The target is a blue (type 1) copper domain-containing protein from Haloferacaceae.

Target sequence: MTEHQSRDLSTVTRRRVLAALGSVGAVGVAGCAGGGDSPEGDYDVGMTAVAYDPTEITVSVGDTVVWANTSSRGHTVTAYDSGIPDEAAFFASGGYDSTEAARDAFGSELGGLIDSGDTWSHTFEVAGEYEYVCLPHEASGMVGTVVVKE

Starting binder sequence: SQMRIAELFIQGRISRQEFKERILAFNVPHLDEGIVDYQLNRPYKSREDRDRYVENFVRALARRLQ

This is the structural model for those sequences.
Amino acid sequence: MTEHQSRDLSTVTRRRVLAALGSVGAVGVAGCAGGGDSPEGDYDVGMTAVAYDPTEITVSVGDTVVWANTSSRGHTVTAYDSGIPDEAAFFASGGYDSTEAARDAFGSELGGLIDSGDTWSHTFEVAGEYEYVCLPHEASGMVGTVVVKE
Amino acid sequence: SQMRIAELFIQGRISRQEFKERILAFNVPHLDEGIVDYQLNRPYKSREDRDRYVENFVRALARRLQ
Repeated sequence: MTEHQSRDLSTVTRRRVLAALGSVGAVGVAGCAGGGDSPEGDYDVGMTAVAYDPTEITVSVGDTVVWANTSSRGHTVTAYDSGIPDEAAFFASGGYDSTEAARDAFGSELGGLIDSGDTWSHTFEVAGEYEYVCLPHEASGMVGTVVVKE
Repeated sequence: SQMRIAELFIQGRISRQEFKERILAFNVPHLDEGIVDYQLNRPYKSREDRDRYVENFVRALARRLQ
């Protein structure tokens, strides 16, 4: 078994339970009948009033990262096109294909906005560093990094 | 109404700061100064493009109050 982290981290007792199932706060539909229903308990990155918490997270290839909006403000998670590995899938809350597309959708329709208490997740398949931003709070420095290791 | 505020701003009858203040006064859920500033500072290719983005933005806000 060459994957030390991915299997243990990815599945059961980790904060990712919500990520795997938490697109709707279907927070309680993870296979665990216990207390797996709370968004407060099962996320990897919080979105505070001013920042991603933590600002940098390290995960393994194949891991799913869950963002939760722990603030009363709307936020986005939007990758920078030039800030992700060349072979990696682009990601943005709302499901856009480029940074420019995400910016346009947010500006015109609030596309990609994650409301207070909601979560959003992405599964990382390519090792490397991924830089991302909260569009409405970019000017005040709300940026983050995911480091994906083999 | 929110659309009247958009019209006044598009026509140059109110400033960016006045637009921001009036829009925030509607207390749209999860809206903050950063979201309004994002709209006000986004690049656009023409005056018509800017006006369309402002109208669309305010329409999106009005839908969130429903």

All structures and effects described here are computed predictions, and none has been confirmed by experiment.

## Mutant 1: N56Q

N56Q is predicted to improve binding and becomes the parent. In the binder's fourth helix, Gln56 rests against target Ser108, as the shorter Asn did. Binder Arg42 moves its hydrogen bond from the backbone of target Arg103 to that of Gly107, and binder Tyr53 leaves Ser108. These shifts do not clearly explain the gain.

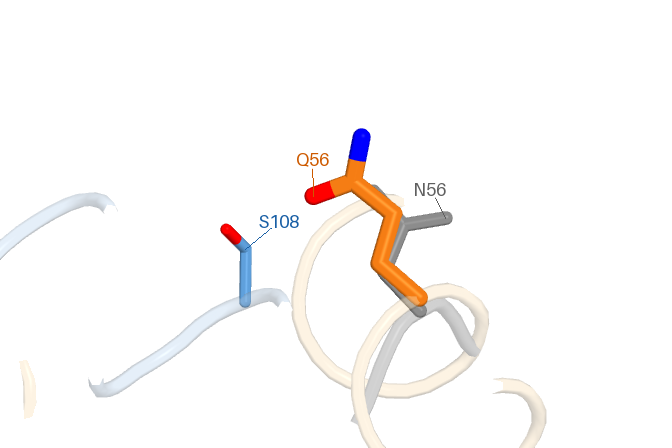
N56Q beside target Ser108, with the old side chain in gray, the new one in orange and the target in blue. The close-ups each come from a single predicted structure, whose polar contacts are dashed; some don't hold up in repeat predictions, and the text doesn't count them.

## Mutant 2: R42A+A60K+L61M

With R42A+A60K+L61M, the modelled interface deteriorates sharply. Shortening the binder's loop residue Arg42 removes its hydrogen bond and packing with target Gly107. In the fourth helix, Lys60 reaches target Leu110 as well as Glu109, while Met61 loses a marginal contact with Leu110. The lost Gly107 contact probably contributes, although no change is tested alone.

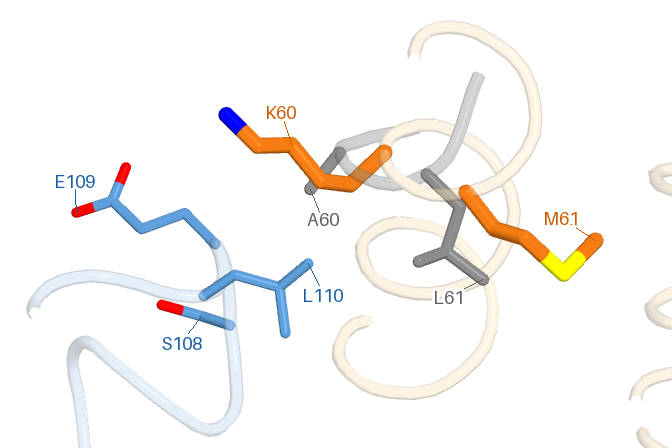
A60K and L61M near target Ser108, Glu109 and Leu110.

## Mutant 3: H30E+I35F+F57H

The calculation strongly disfavors H30E+I35F+F57H. Binder loop residue 30 keeps its backbone hydrogen bond to target Gly74, but now puts a negative charge near Asp115, formerly a hydrogen-bond partner. In the third helix, Phe35 spreads beyond target Phe106 and Pro136 to Gly74, Leu110 and Leu113. Binder His57 trades hydrophobic contact with Leu110 for a backbone hydrogen bond to target Ser108. Crowding at position 35 or lost packing at 57 may outweigh the added contacts.

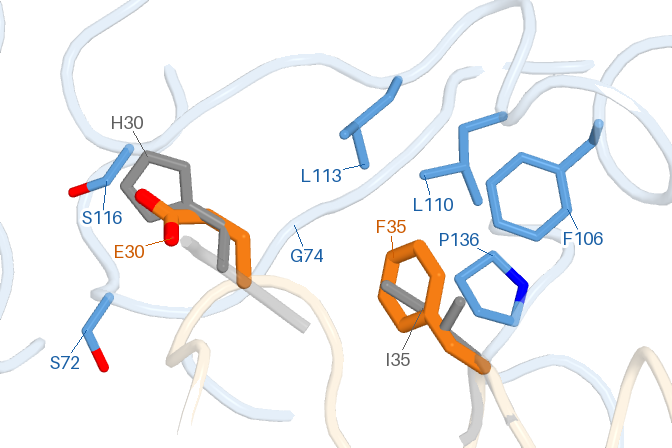
H30E and I35F with target residues including Gly74, Phe106, Ser116 and Pro136.

## Mutant 4: R42T

R42T is predicted to impair binding. The parent's Arg42 lies against target Gly107 and hydrogen-bonds to its backbone, whereas Thr42 makes no lasting contact with the target. The short, branched side chain probably cannot span the gap from this loop.

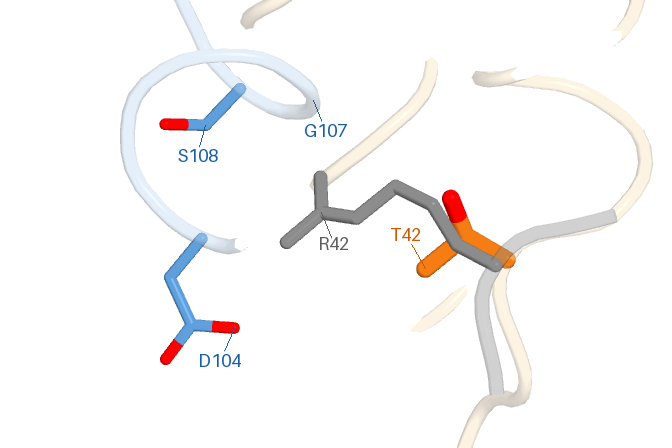
R42T opposite target Asp104, Gly107 and Ser108.

## Mutant 5: R42L

R42L leaves predicted binding essentially unchanged, and the parent is retained. Binder Leu42 loses the hydrogen bond but still covers target Gly107, and binder Tyr53 returns to target Ser108. Set beside the threonine result, this suggests that reaching Gly107 matters more than charge or hydrogen bonding. Glycine has no side chain, so its backbone is open to close packing.

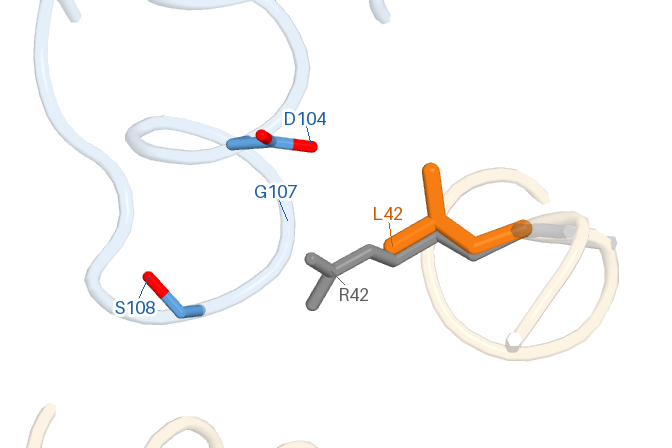
R42L opposite target Asp104, Gly107 and Ser108.

## Mutant 6: I35K

I35K is strongly disfavored by the calculation. The parent's Ile35 sits against the nonpolar rings of target Phe106 and Pro136, and with lysine there the binder cannot be placed reliably. A likely reason is the cost of burying a charge on a hydrophobic patch.

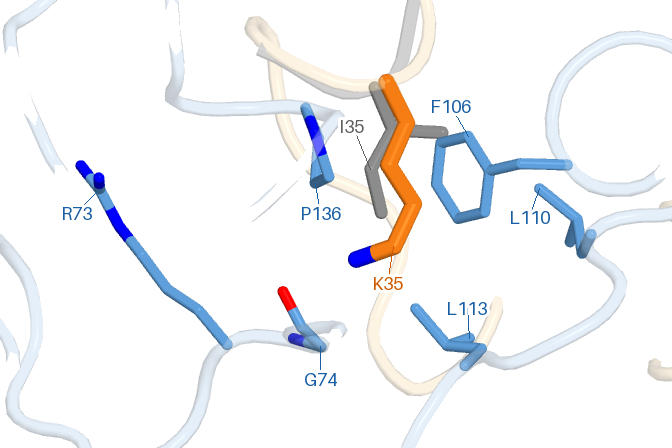
I35K laid onto the parent's pose, near target Phe106, Leu110, Leu113 and Pro136.

## Mutant 7: Y38L+R42H+Q56L

Y38L+R42H+Q56L is predicted to impair binding severely. In the parent's third helix, Tyr38 lies across target Arg103, Phe106, Gly107, Leu135 and Pro136, while binder Arg42 and Gln56 meet Gly107 and Ser108, respectively. The mutant's position is too uncertain to assign new contacts. Loss of the broad aromatic ring is a plausible cause, but it cannot be separated from the other changes.

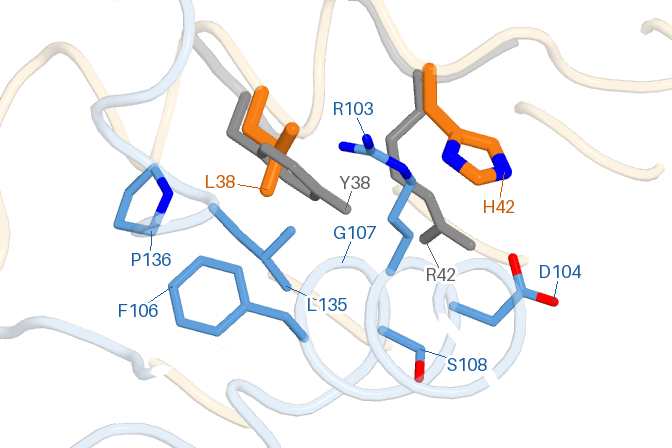
Y38L and R42H with target residues including Arg103, Phe106, Gly107 and Pro136.

## Mutant 8: H30D+Y38F

The modelled interface improves with H30D+Y38F, and both changes pass into the parent. Binder Phe38 keeps the packing of tyrosine without its hydrogen bond to the target's Arg103 backbone, so the hydroxyl appears dispensable. Binder Asp30 retains the backbone pairing with target Gly74 and exchanges a hydrogen bond to Asp115 for one to the backbone of Ser116. The gain comes despite the neighboring negative charges of Asp30 and Asp115, and either change could be responsible.

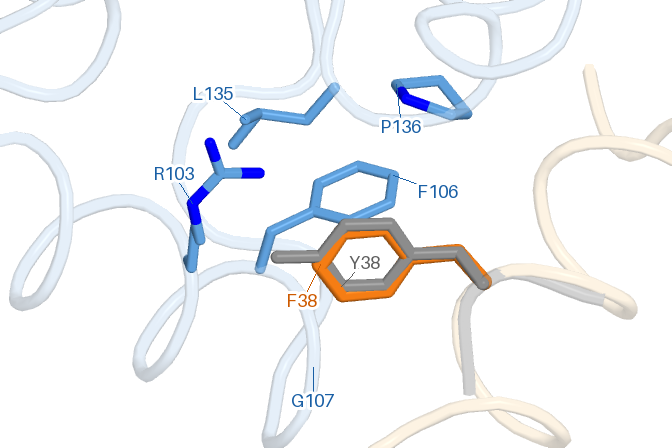
Y38F among target Arg103, Phe106, Gly107, Leu135 and Pro136.

## Mutant 9: D30I+D32P

D30I+D32P is heavily disfavored by the calculation. In the parent, this loop hydrogen-bonds to target Gly74 and Ser116 through Asp30, while Asp32 forms a salt bridge with target Arg73 and a hydrogen bond with His137. No dependable bound arrangement emerges for the mutant. Removing both carboxylates probably strips the loop of its polar anchoring, and proline may also distort its backbone.

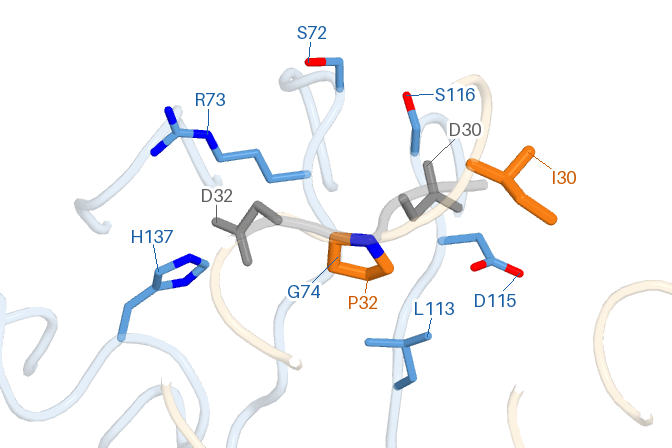
D30I and D32P with target residues including Arg73, Gly74, Ser116 and His137.

## Mutant 10: F9L+D30H+R42D

A large deterioration of the modelled interface follows F9L+D30H+R42D. The binder shifts, and its positions 30 and 42 lose their hold on target Gly74, Ser116 and Gly107. Position 9, in the binder's first helix, has no stable target contact before or after. Histidine at 30 engages the target in the starting design, so the cause may lie elsewhere: Asp42 could be repelled by target Asp104, or Leu9 could alter the binder's own packing.

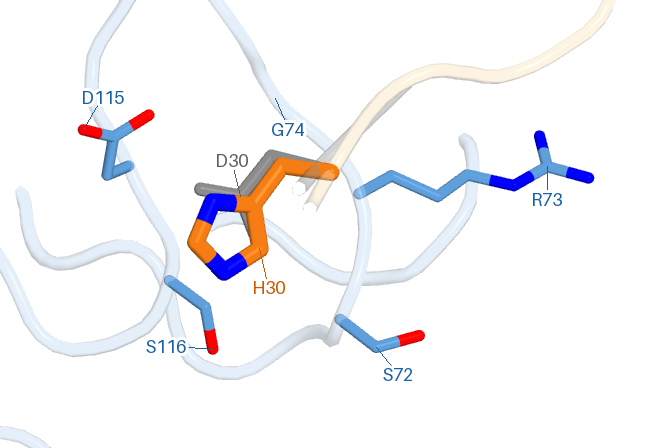
D30H near target Ser72, Arg73, Gly74, Asp115 and Ser116.

## Mutant 11: G34M+Q39Y+Q56S

G34M+Q39Y+Q56S is predicted to impair binding. The replaced residues only graze the target. In the binder's third helix, Met34 now meets target Val50 and His137, and Tyr39 hydrogen-bonds to the backbone of target Phe106 and Leu110, while binder Ser56 touches target Ser108.

However, binder Asp32 and Phe38 lose their packing against target His137 and Arg103, respectively, and binder Arg42 swaps its Gly107 hydrogen bond for a salt bridge with target Asp104. The added bulk may create contacts at the expense of better ones.

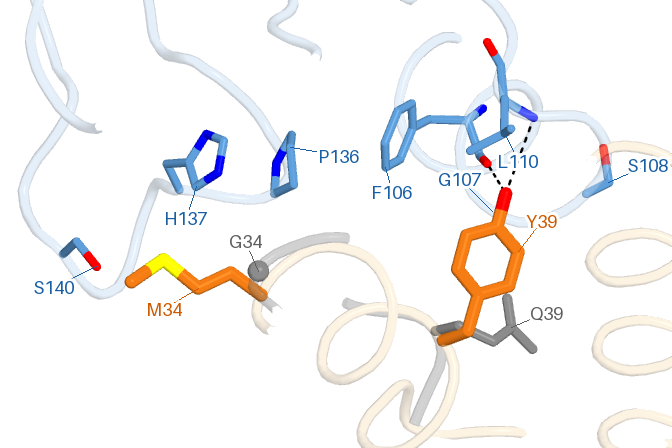
G34M and Q39Y with target residues including Phe106, Gly107, Leu110 and His137.

## Mutant 12: I35S

The calculation disfavors I35S. Binder Ser35 still touches target Phe106 but no longer reaches Pro136. Binder Phe38 also loses Pro136, and Arg42 comes away from target Gly107, although binder Leu31 gains contact with target Leu110. A small polar side chain seems to underfill the hydrophobic site and loosen the neighboring contacts.

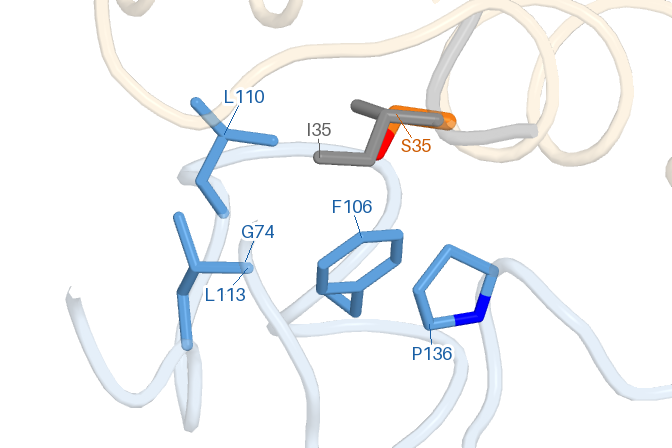
I35S facing target Gly74, Phe106, Leu110, Leu113 and Pro136.

## Mutant 13: F38N+L61G

F38N+L61G is predicted to impair binding greatly, and the binder's placement becomes unreliable. Asparagine replaces the binder ring that spans target Arg103, Phe106, Gly107, Leu135 and Pro136. Binder Leu61 only brushes target Leu110, but glycine there could destabilize the fourth helix. As in mutant 7, the result fits a need for an aromatic residue at 38 without isolating it.

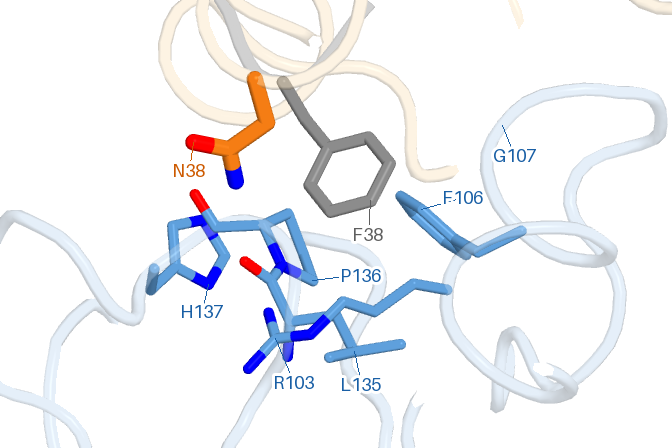
F38N laid onto the parent's pose, near target Arg103, Phe106, Leu135 and Pro136.

## Mutant 14: D32E+Q39R+R42I

The modelled interface deteriorates markedly with D32E+Q39R+R42I. Binder Glu32 preserves the salt bridge to target Arg73 and the hydrogen bond to His137. Binder Ile42 stays against target Gly107, and Arg39 takes over hydrogen bonding to that backbone. Binder Tyr53 and Phe57 even gain contacts with target Ser108. The contacts do not account for the loss.

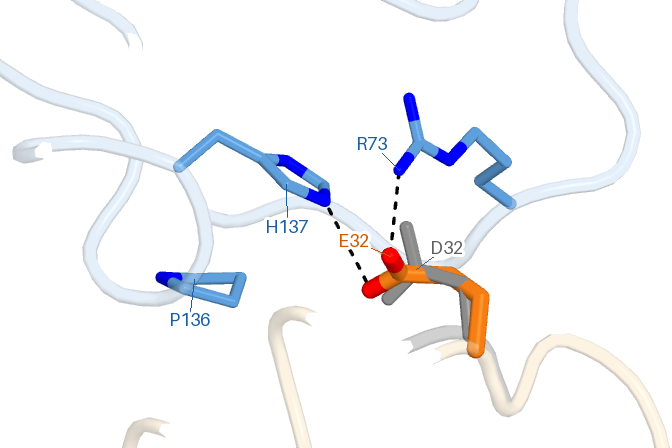
D32E beside target Arg73, Pro136 and His137.

## Mutant 15: Q39A+Y44A+Y53K

Q39A+Y44A+Y53K is favored by the calculation and becomes the parent. Binder Ala39 gives up a faint contact with target Gly107. Position 44, in a binder loop, and position 53, in the fourth helix, have no persistent target contact in either design. The only new contact is between binder Arg64 and target Leu110, so the benefit may be indirect, and it cannot be assigned to any single change.

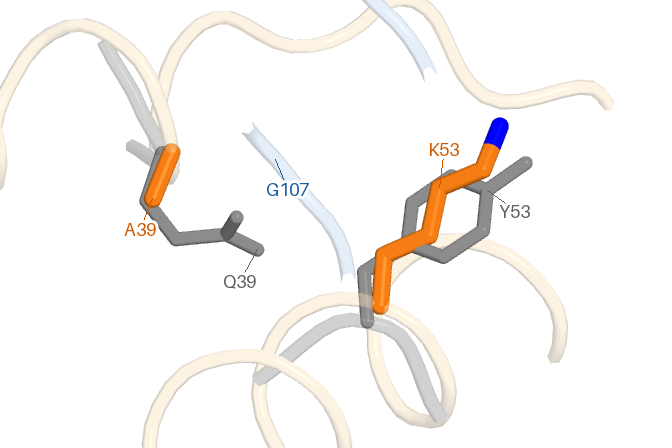
Q39A and Y53K with target Gly107.

## Mutant 16: I35Y

I35Y is predicted to impair binding substantially. Binder Tyr35 keeps target Phe106 and Pro136, extends to Leu110 and Leu113, and hydrogen-bonds to the Gly74 backbone. Meanwhile, binder Asp30 loses its hydrogen bond to target Ser116, and binder Phe38 loses Pro136. Binder Arg42 leaves target Ser108 and pairs with Asp104. The ring probably takes up too much room and displaces its neighbors, which would also fit the phenylalanine in mutant 3.

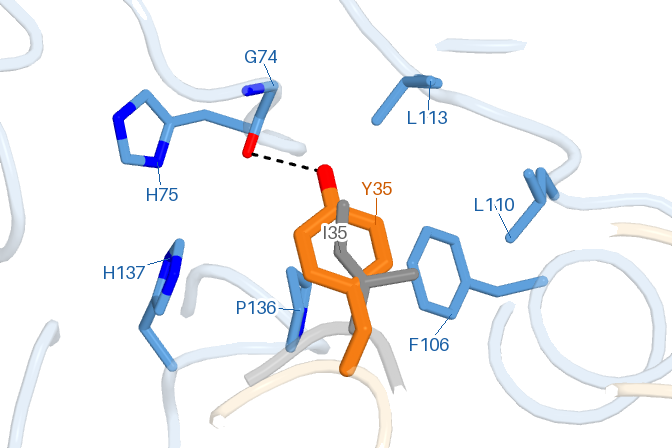
I35Y with target residues including Gly74, Phe106, Leu110, Leu113 and Pro136.

## The resulting design

The best design is mutant 15, which carries H30D+Y38F+Q39A+Y44A+Y53K+N56Q relative to the start. The calculation strongly favors it over the starting binder, and its interface is predicted with confidence.

Final binder sequence: SQMRIAELFIQGRISRQEFKERILAFNVPDLDEGIVDFALNRPAKSREDRDRKVEQFVRALARRLQ

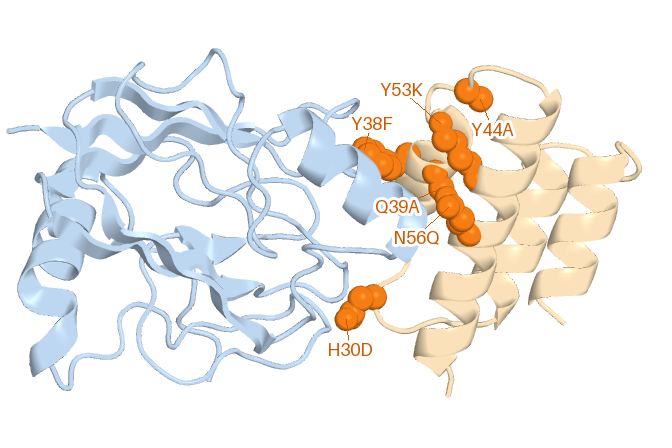
The final complex, with the target in pale blue, the binder in pale orange and the side chains that differ from the start as orange spheres.

## What the target wants from a binder

The predictions favor a hydrophobic center formed by binder positions 35 and 38 against target Phe106 and Pro136. Position 35 has the clearest evidence: medium-sized, nonpolar isoleucine is preferred to serine and greatly preferred to lysine or tyrosine. At 38, the favored designs keep an aromatic ring, with no apparent need for a hydroxyl.

Beside this center, the predictions favor a polar binder loop, with Asp30 bonded to the backbone of target Gly74 and Ser116, and Asp32 engaging target Arg73 and His137. These preferences rest on combined changes. Binder position 42 appears to need enough reach to cover target Gly107, which arginine and leucine provide about equally well. Along the binder's fourth helix, glutamine is favored over asparagine at 56, against target Ser108. The best design also retains Ala60 against target Glu109 and Arg64 in a salt bridge with target Asp115.

The calculation argues against charge or extra bulk at binder position 35, short side chains at 42, and combinations that remove the ring at 38 or replace Asp32. Extra contacts alone are a poor guide: the mutant with large residues at 34 and 39 touches more of the target yet is disfavored, while the best design leaves both positions small.